Designing an antibody against ribosomal protein uL22

The surface this antibody covers on the bacterial large ribosomal subunit protein uL22 is mostly helical, with a few adjoining loop residues, and it mixes charged and hydrophobic side chains. The binder is an Fv, a pair of heavy-chain and light-chain variable domains. All structures and binding outcomes here come from computation, not from measurement.

Target sequence: MEVQAITRYARMSPKKMREVARTIQGRKAPEAVDLLGIIPRKSARLIAKTLKSAIANAENNANLSADSLVVKTAVIENGPVLKRFKAAAKGSAAPRRKKMSHIRIVLADGNN

Starting antibody: VH: EVQLQQSGPELVKPGASVKMSCKASGYTFTYYMMHWVKQKPGQGLEWIGYIYALIDLIKYNEKFKGKATLTSDKSSSTAYMELSSLASEDSAVYYCARSENSIGLGYWGQGTLVTVSA VL: NIMMTQSPSSLAVSAGEKVTMSCKSSQSLFNEFRGKNFLAWYQQKPGQSPKLLIYWASNRYSGVPDRFTGSGSGTDFTLTISSVQAEDLAVYYCHQYVDDYTFGGGTKLEIK

The two are predicted to dock like this:
């Protein structure tokens, strides 16, 4: 009844990812794909890849039509924070932080 | 049913500003982008920008940056557009229209006529 | 910016005749992510707001009579009205929603 896809270690902060993930919560899967296609943000493209994977899993592994699927869960989990140093003027190093995210999309058959 | 009710006509002088409204009903206001479109008398349609209230996303046509300001009030389900430094070329009907996501603008307001007269 | 060019700028036909009008874009309107051409057609009758007729280049919007047919792909698109009726007196606009949401200049249809 439920099918999921997970993308781990997406190179985008959880805050930025959650803003877009909220837009697809509870929507029919085709409508969510359409919406993510018009939001002009990199996070929308990243989430859409995971959503398309979940749709493919439902079609291939559960023989469900994409048109019957609803986004039950669109959750962003905190991934690791990468510590980086970049050369600054006069040879000093400045610390940098790169936040990463895990994307989880759960689809359910919403035939009503 | 989905309805977009726009504020009434405006007669304004050059150099002034005007703020018009688009009150939405019959749907969850924050779920859809609200677009604004300009139409000069007897002329075609020109996209101004949109606001997506759910995530506070605003996008402008570059031609209208500095001219138009888009805002919204989620509690009253109302989108607003303010036009500044009005000139004769700003005389037009201004429409609000709800995006149907990737299938275009499915619902339109009745339009707000702005007339800029010395 | 994606430029949209419509032709002809106006035409007049008798009721019952077939009408064809063209819309060309300066860039492809095919969205590879969604697999659709992001082109719409609108009808604007005198004194009225525009109404959506066609989306994804060829799909009729709800309530649109089947005499309206959209076709084309990439950069070349056509709206056809198979048997024009008196109520079809309007200006027809094409519209791309890939980026910056550009409208064509319109084709005015008159009924003799």
């Amino acid at each position: 009844m439920e099918v999921q896809a997970i993308t781990r270690y997406a190179r985008m902060s959880p805050k930025k990812m959650r803003e877009v993930a909220r837009t697809i919560q509870g929507r029919k899967a085709p409508e969510a794909v359409d919406l993510l296609g018009i939001i002009p943000r990199k996070s929308a493209r990243l989430i859409a890849k995971t959503l398309k994977s979940a749709i493919a899993n439902a079609e291939n592994n559960a023989n469900l039509s994409a048109d019957s699927l609803v986004v039950k869960t669109a959750v962003i989990e905190n991934g690791p924070v990468l510590k980086r140093f970049k050369a600054a003027a006069k040879g000093s190093a400045a610390p940098r932080r790169k936040k990463m995210s895990h994307i989880r999309i759960v689809l359910a058959d919403g035939n009503n | 049913e989905v309805q977009l009710q726009q504020s009434g006509p405006e007669l304004v002088k050059p150099g002034a500003s005007v703020k018009m409204s688009c009150k939405a009903s019959g749907y969850t206001f924050t779920y859809y982008m609200m677009h604004w479109v300009k139409q000069k008398p007897g002329q075609g349609l020109e996209w101004i920008g949109y606001i997506y209230a759910l995530i506070d996303l605003i996008k402008y046509n570059e031609k209208f940056k500095g001219k138009a300001t888009l805002t919204s009030d989620k509690s009253s389900s109302t989108a607003y557009m303010e036009l500044s430094s009005l000139a004769s070329e700003d005389s037009a009907v201004y429409y609000c229209a709800r995006s149907e996501n990737s299938i275009g603008l499915g619902y339109w307001g009745q339009g707000t006529l702005v007339t800029v007269s010395a | 910016n994606i430029m949209m060019t419509q032709s002809p700028s106006s035409l007049a036909v008798s009721a019952g005749e077939k009408v064809t009008m063209s819309c060309k874009s300066s860039q492809s309107l095919f969205n590879e992510f969604r697999g659709k051409n992001f082109l719409a057609w609108y009808q604007q009758k005198p004194g009225q707001s525009p109404k959506l007729l066609i989306y994804w280049a060829s799909n009729r919007y709800s309530g649109v009579p089947d005499r309206f047919t959209g076709s084309g792909s990439g950069t070349d698109f056509t709206l056809t009205i198979s048997s024009v009726q008196a109520e079809d007196l309007a200006v027809y606009y094409c519209h791309q929603y890939v980026d910056d949401y550009t409208f064509g200049g319109g084709t005015k249809l008159e009924i003799k």

Residues are numbered sequentially along each chain, not by an antibody convention. At the start, the three heavy-chain CDR loops reach target Thr23, Arg27, Asp34, Leu35, Ile38 and Ile39, while light-chain CDR-L1 meets target Asp34, Ala48 and Lys52. Each round alters the template, meaning the best design so far, and is compared with it. Substitutions are carried forward only when predicted affinity rises.

Problem 1. Heavy-chain Tyr52 in CDR-H2 rests against target Thr23 and Leu35, and light-chain Tyr101 in CDR-L3 grazes target Ile38. What follows from heavy-chain Tyr52Pro with light-chain Tyr101Arg?

Solution. Predicted affinity is lower. The variant cannot be placed reliably on the target, so there are no new contacts to read. Proline may remove useful packing or distort the loop, but either substitution could be responsible.

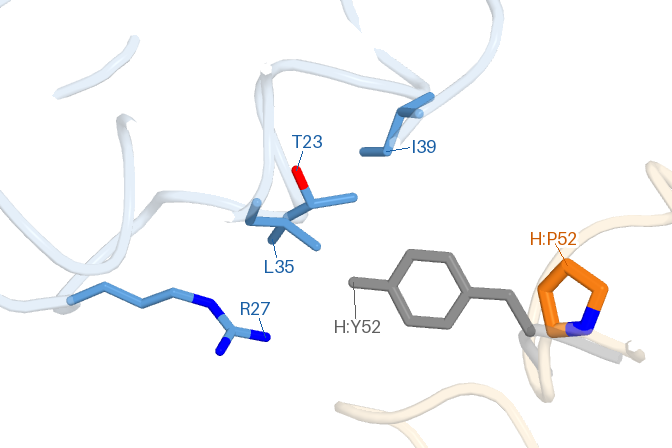
Heavy-chain Tyr52Pro overlaid on the template's pose, with the old side chain gray, the new one orange, and target Thr23, Arg27, Leu35 and Ile39 blue. Each close-up shows one of several predicted models, with close polar atoms joined by dashes; some don't hold up in repeat predictions, and the text doesn't count them.

Problem 2. In CDR-H3, heavy-chain Asn101 lies against target Leu35. How does Asn101Leu fare?

Solution. It is predicted to strengthen binding greatly and enters the template. The leucine contacts target Glu31, Asp34 and Leu35, and light-chain Phe33 picks up target Val33. A nonpolar side chain probably suits the target's leucine, and the carbon portions of the nearby acids, better than a polar amide does.

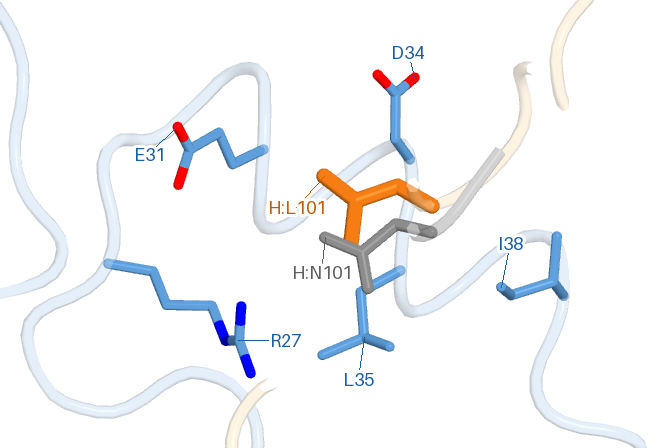
Heavy-chain Asn101Leu among target Glu31, Asp34, Leu35 and Ile38.

Problem 3. Heavy-chain Tyr52 now hydrogen-bonds to target Arg27 besides touching Thr23 and Leu35, while light-chain Tyr101 still skims target Ile38. What happens with heavy-chain Tyr52Ser and light-chain Tyr101Thr?

Solution. Predicted affinity is much lower, and no dependable bound arrangement emerges. Both substitutions keep a hydroxyl but discard a ring. The more closely engaged heavy-chain ring is the likelier loss, though this round does not isolate it.

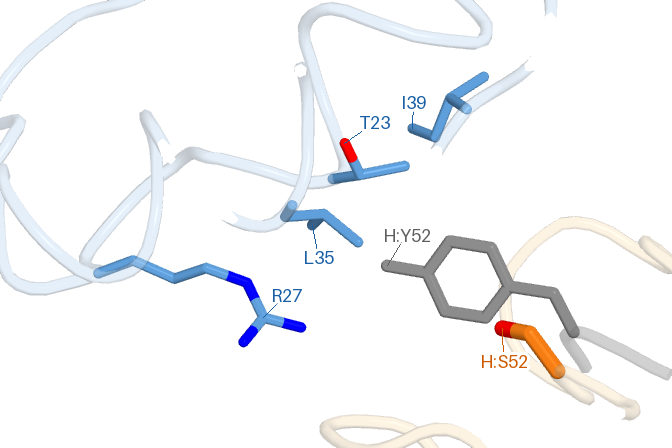
Heavy-chain Tyr52Ser with target Thr23, Arg27, Leu35 and Ile39.

Problem 4. Heavy-chain Met33 in CDR-H1 touches target Ile38. Heavy-chain Leu54 in CDR-H2 touches target Thr23 and makes a backbone hydrogen bond to Arg22. What does Met33Phe/Leu54Glu do?

Solution. The pair is predicted to strengthen binding, and both are kept. The phenylalanine spans target Leu35 and Ile38, while the glutamate stays against Thr23 without the Arg22 bond. The ring may cover the hydrophobic patch more fully, and an acid may suit the nearby target arginines, but their shares cannot be separated.

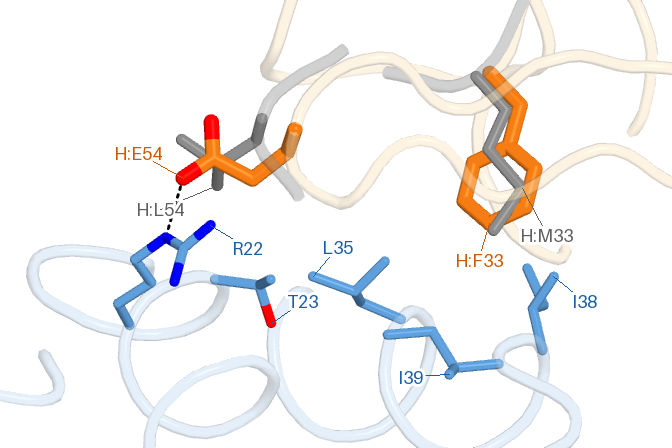
Heavy-chain Met33Phe/Leu54Glu beside target Arg22, Thr23, Leu35 and Ile38.

Problem 5. Heavy-chain Ile55 contacts target Glu19, and heavy-chain Ser102 sits against target Asp34 and hydrogen-bonds to it. Where does Ile55Thr/Ser102Phe lead?

Solution. It is predicted to weaken binding severely, leaving the antibody's placement uncertain. Phenylalanine may be too bulky so close to the target helix, although the more polar threonine could also contribute.

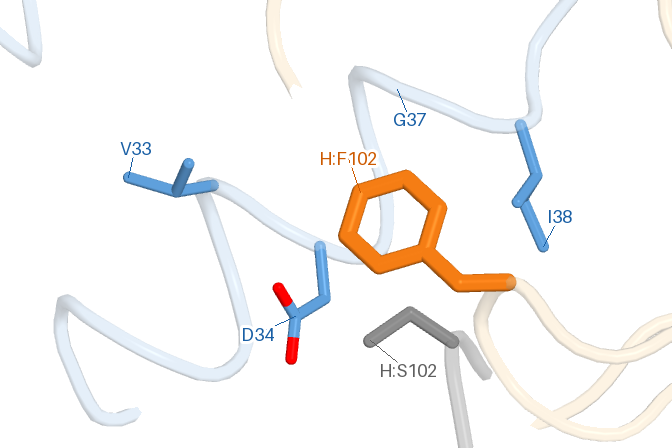
Heavy-chain Ser102Phe facing target Val33, Asp34, Gly37 and Ile38.

Problem 6. Heavy-chain Tyr31 leans on target Arg27 and bonds to it through its backbone. Heavy-chain Tyr50 only brushes target Ile38 and Pro40. What is the effect of Tyr31Asn/Tyr50Ser?

Solution. Predicted affinity is lower. The asparagine preserves both interactions with target Arg27, the serine has no lasting contact, and heavy-chain Glu54 leaves target Thr23. These small shifts explain little; perhaps one of the rings supports the neighbouring loops.

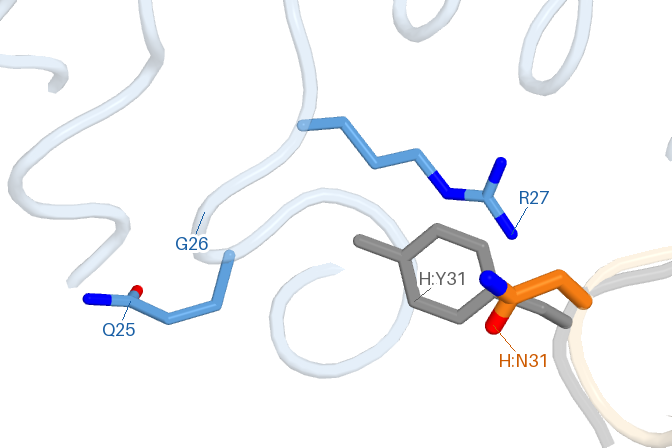
Heavy-chain Tyr31Asn near target Gln25, Gly26 and Arg27.

Problem 7. Heavy-chain Ser102 touches and hydrogen-bonds to target Asp34. Light-chain Phe33 covers target Val33, Gly37, Ala48 and Lys52, with a backbone hydrogen bond to that lysine. What comes of heavy-chain Ser102Ala with light-chain Phe33Ile?

Solution. Predicted affinity is higher, and the template takes both. The alanine rests on target Asp34 without a hydrogen bond. The isoleucine contacts target Leu36, Gly37, Arg45 and Ala48 and retains the Lys52 bond. Nearby, light-chain Asn31 and Arg34 gain hydrogen bonds to the backbones of target Gly37 and Pro30 respectively, and the backbone of light-chain Glu32 bonds to target Lys52. Isoleucine plausibly lets CDR-L1 settle more snugly, but the alanine may share the credit.

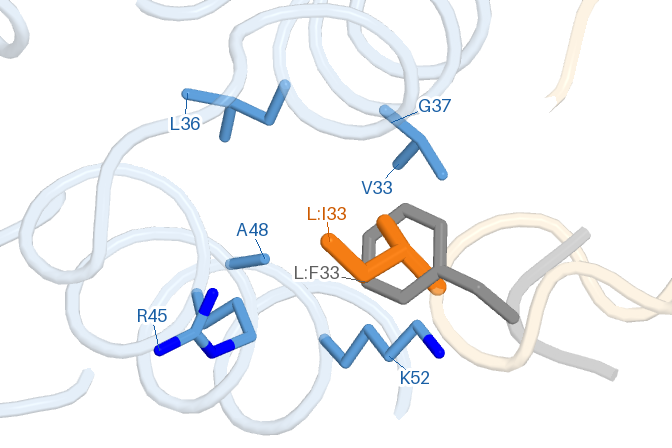
Light-chain Phe33Ile amid target Leu36, Gly37, Arg45, Ala48 and Lys52.

Problem 8. In this template, heavy-chain Phe33 lies on target Ile38. How does Phe33Leu compare?

Solution. The substitution is predicted to weaken binding. Leucine still reaches target Ile38, and heavy-chain Ile55 and Leu57 gain target Ile39. However, light-chain Asn31 and Glu32 lose their hydrogen bonds, and light-chain Ile33 leaves target Leu36. The ring may therefore help set how the whole antibody sits.

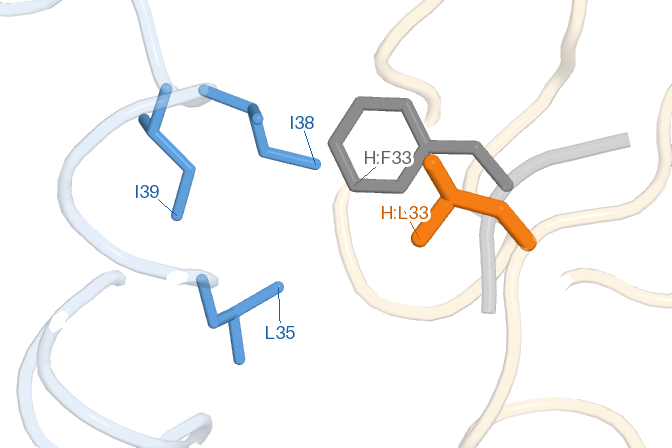
Heavy-chain Phe33Leu with target Leu35, Ile38 and Ile39.

Problem 9. Light-chain Arg34 forms a salt bridge with target Asp34, touches Val33 and hydrogen-bonds to the Pro30 backbone. What should we expect of Arg34Tyr?

Solution. Predicted affinity is far lower. Tyrosine touches target Val33 and Asp34 and even hydrogen-bonds to the latter, but the salt bridge and the Pro30 bond are gone. A neutral hydrogen bond seems a poor replacement for a charge pair here.

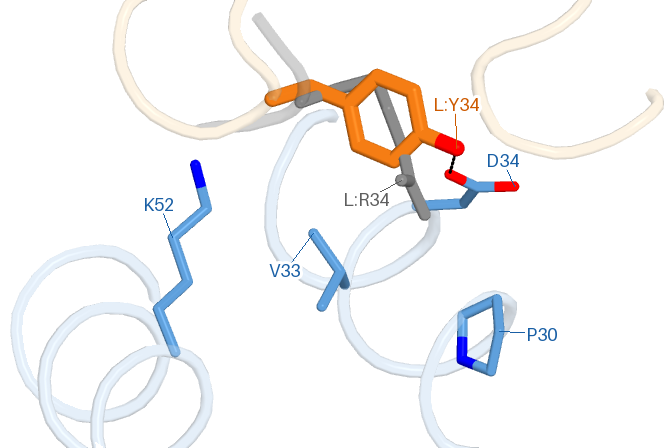
Light-chain Arg34Tyr beside target Pro30, Val33 and Asp34.

Problem 10. Heavy-chain Tyr52 contacts target Thr23 and Leu35, while light-chain Arg34 engages target Pro30, Val33 and Asp34. What results from heavy-chain Tyr52Asp with light-chain Arg34Met?

Solution. Together they are predicted to weaken binding sharply, and the modelled complex is too uncertain to interpret. Both could plausibly hurt, since one puts a charge beside a target leucine and the other takes a positive partner from target Asp34.

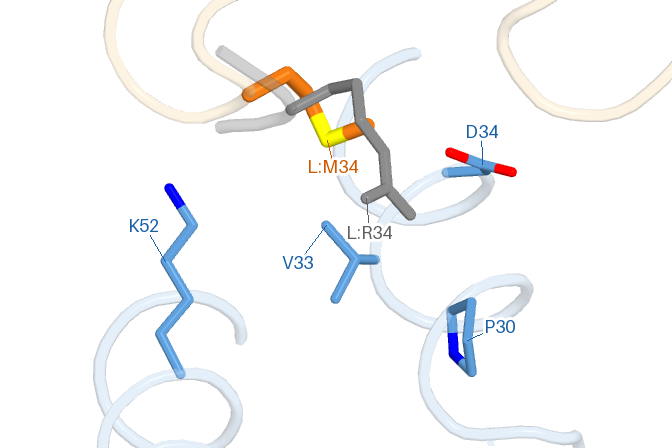
Light-chain Arg34Met overlaid on the template's pose, with target Pro30, Val33 and Asp34.

Problem 11. Heavy-chain Leu57 touches target Pro40. Light-chain Ile33 sits among target Leu36, Gly37, Arg45 and Ala48, its backbone bonded to Lys52. How does heavy-chain Leu57Phe with light-chain Ile33Glu turn out?

Solution. This variant has much lower predicted affinity. The phenylalanine stays on target Pro40. The glutamate forms a salt bridge with target Lys52 but gives up the isoleucine's packing, and neighbouring CDR-L1 hydrogen bonds disappear. The new charge pair probably cannot repay an unseated loop, though the phenylalanine's part is not isolated.

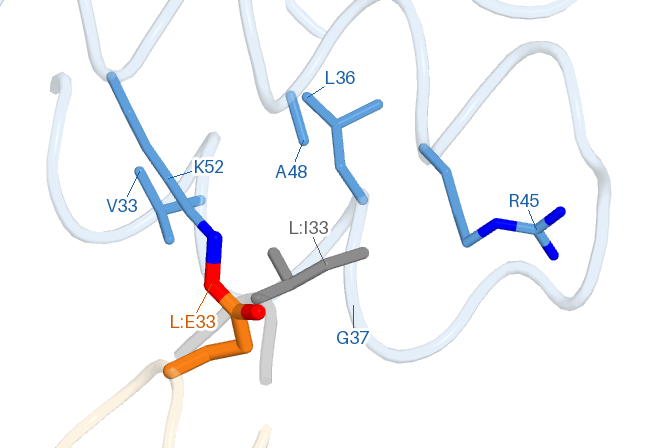
Light-chain Ile33Glu with target Leu36, Gly37, Arg45, Ala48 and Lys52.

Problem 12. Heavy-chain Tyr52 lies across target Thr23 and Leu35. What does Tyr52Val do by itself?

Solution. Predicted affinity is far lower, with no trustworthy model of the complex. This time the loss belongs to one position. Being hydrophobic is apparently insufficient there, perhaps because valine lacks the ring's reach and flat face.

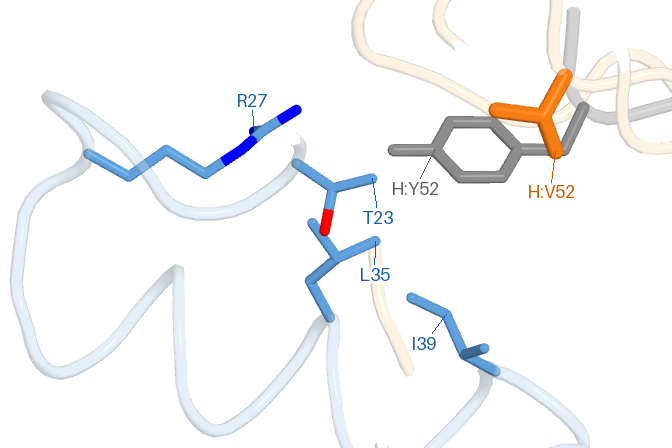
Heavy-chain Tyr52Val near target Thr23, Arg27, Leu35 and Ile39.

Problem 13. Heavy-chain Ile103 in CDR-H3 makes no consistent contact with the target. What follows from Ile103Arg?

Solution. The arginine is predicted to strengthen binding and joins the template. It forms a salt bridge with target Asp34, and heavy-chain Leu101 regains the contact with target Glu31 that lapses in round 7. The long, positive side chain likely helps by giving Asp34 another partner alongside light-chain Arg34.

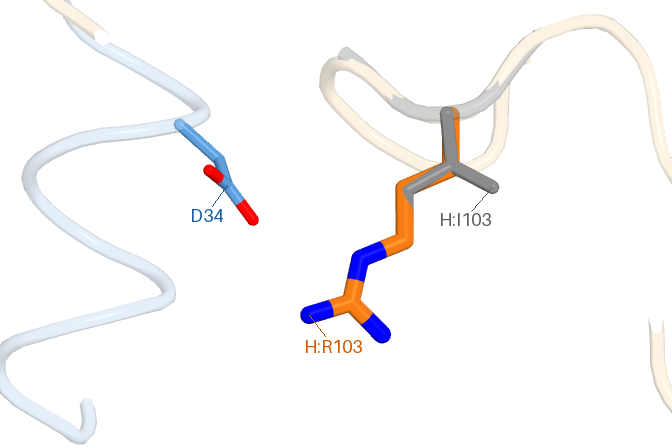
Heavy-chain Ile103Arg and target Asp34.

Problem 14. Heavy-chain Tyr31 holds target Arg27 through packing and a backbone hydrogen bond, and heavy-chain Ile55 touches target Glu19. How does Tyr31Ile/Ile55Pro fare?

Solution. The pair is predicted to weaken binding. The new isoleucine keeps both interactions with target Arg27, while the proline meets target Thr23 instead of Glu19. Proline may constrain CDR-H2 unfavourably, but the contacts do not settle the cause.

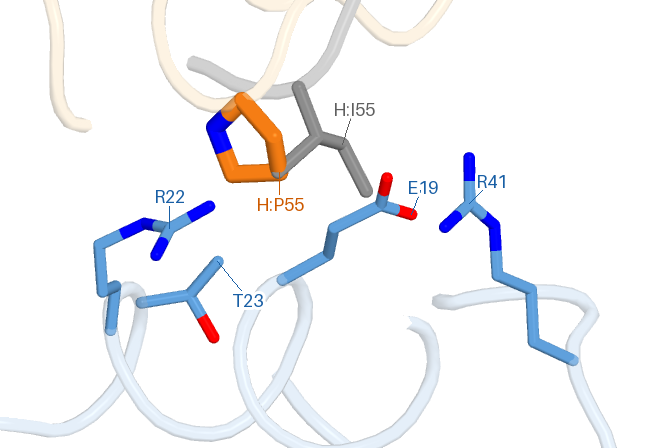
Heavy-chain Ile55Pro among target Glu19, Arg22, Thr23 and Arg41.

Problem 15. Heavy-chain Tyr52 remains against target Thr23 and Leu35. What happens with Tyr52Phe?

Solution. Predicted affinity is essentially unchanged, so the template keeps tyrosine. Phenylalanine makes the same contacts, while heavy-chain Glu54 gains a salt bridge with target Arg27 and heavy-chain Ile55 reaches target Thr23. Set beside the proline, serine, aspartate and valine variants, this suggests that the ring matters and the hydroxyl is dispensable.

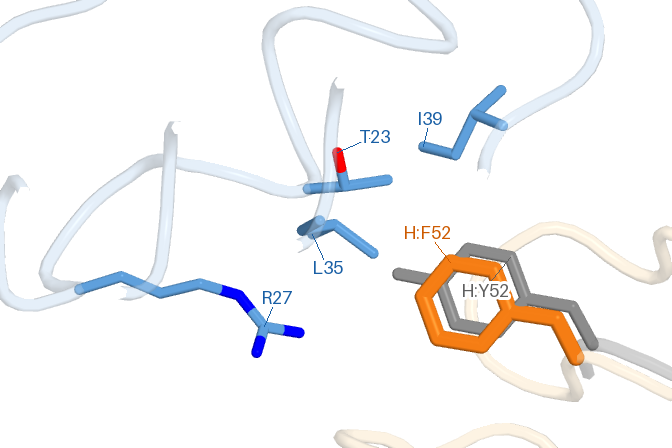
Heavy-chain Tyr52Phe beside target Thr23, Arg27, Leu35 and Ile39.

Problem 16. Light-chain Ile33 contacts target Leu36, Gly37, Arg45, Ala48 and Lys52, and light-chain Trp56 in CDR-L2 just reaches target Asp34. What is the effect of Ile33Lys/Trp56Gln?

Solution. It is predicted to weaken binding greatly. Neither new residue stays in contact with the target, heavy-chain Arg103 loses its salt bridge, and light-chain Asn31 loses its hydrogen bond. As with glutamate, a charge seems ill suited to light-chain position 33, although removing the tryptophan may matter too.

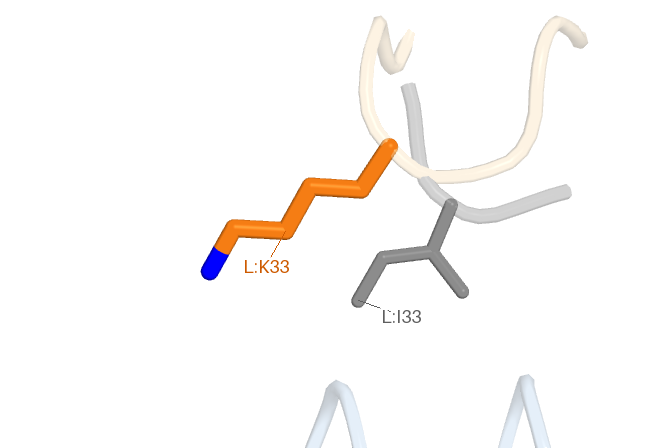
Light-chain Ile33Lys with the template overlaid on the new pose, and no target residue near enough to draw.

The best design overall is the template from round 13, with predicted affinity far higher than at the start and a confidently modelled interface. It carries heavy-chain Met33Phe/Leu54Glu/Asn101Leu/Ser102Ala/Ile103Arg and light-chain Phe33Ile.

Final antibody: VH: EVQLQQSGPELVKPGASVKMSCKASGYTFTYYFMHWVKQKPGQGLEWIGYIYAEIDLIKYNEKFKGKATLTSDKSSSTAYMELSSLASEDSAVYYCARSELARGLGYWGQGTLVTVSA VL: NIMMTQSPSSLAVSAGEKVTMSCKSSQSLFNEIRGKNFLAWYQQKPGQSPKLLIYWASNRYSGVPDRFTGSGSGTDFTLTISSVQAEDLAVYYCHQYVDDYTFGGGTKLEIK

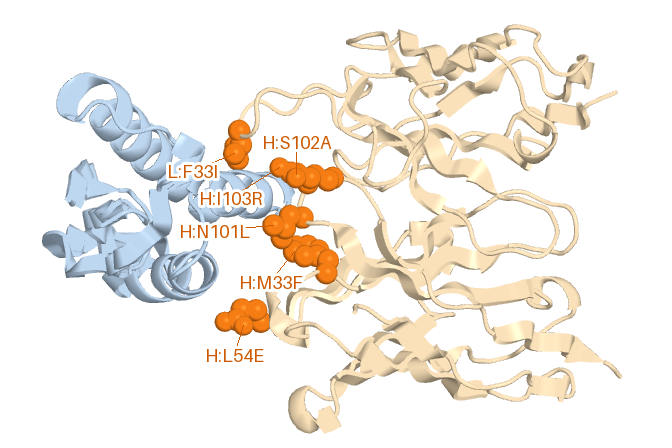
The whole final complex, with the target pale blue, the antibody pale orange, and side chains that differ from the start as orange spheres.

What does this target want from a binder? The predictions favor positive charge around target Asp34, supplied by light-chain Arg34 and heavy-chain Arg103. Over target Leu35 and Ile38 they favor nonpolar cover: leucine at heavy-chain 101, phenylalanine at heavy-chain 33, and tyrosine or phenylalanine at heavy-chain 52. Each of these preferences is supported by a single-substitution round.

With less certainty, because the evidence comes from paired substitutions, they favor isoleucine at light-chain 33, against target Leu36, Gly37 and Ala48, and a small residue at heavy-chain 102. Glutamate at heavy-chain 54 is at least tolerated. The changes to avoid, by these predictions, are removing the ring at heavy-chain 52 or the positive charge at light-chain 34, and probably also adding bulk at heavy-chain 102 or a charge of either sign at light-chain 33.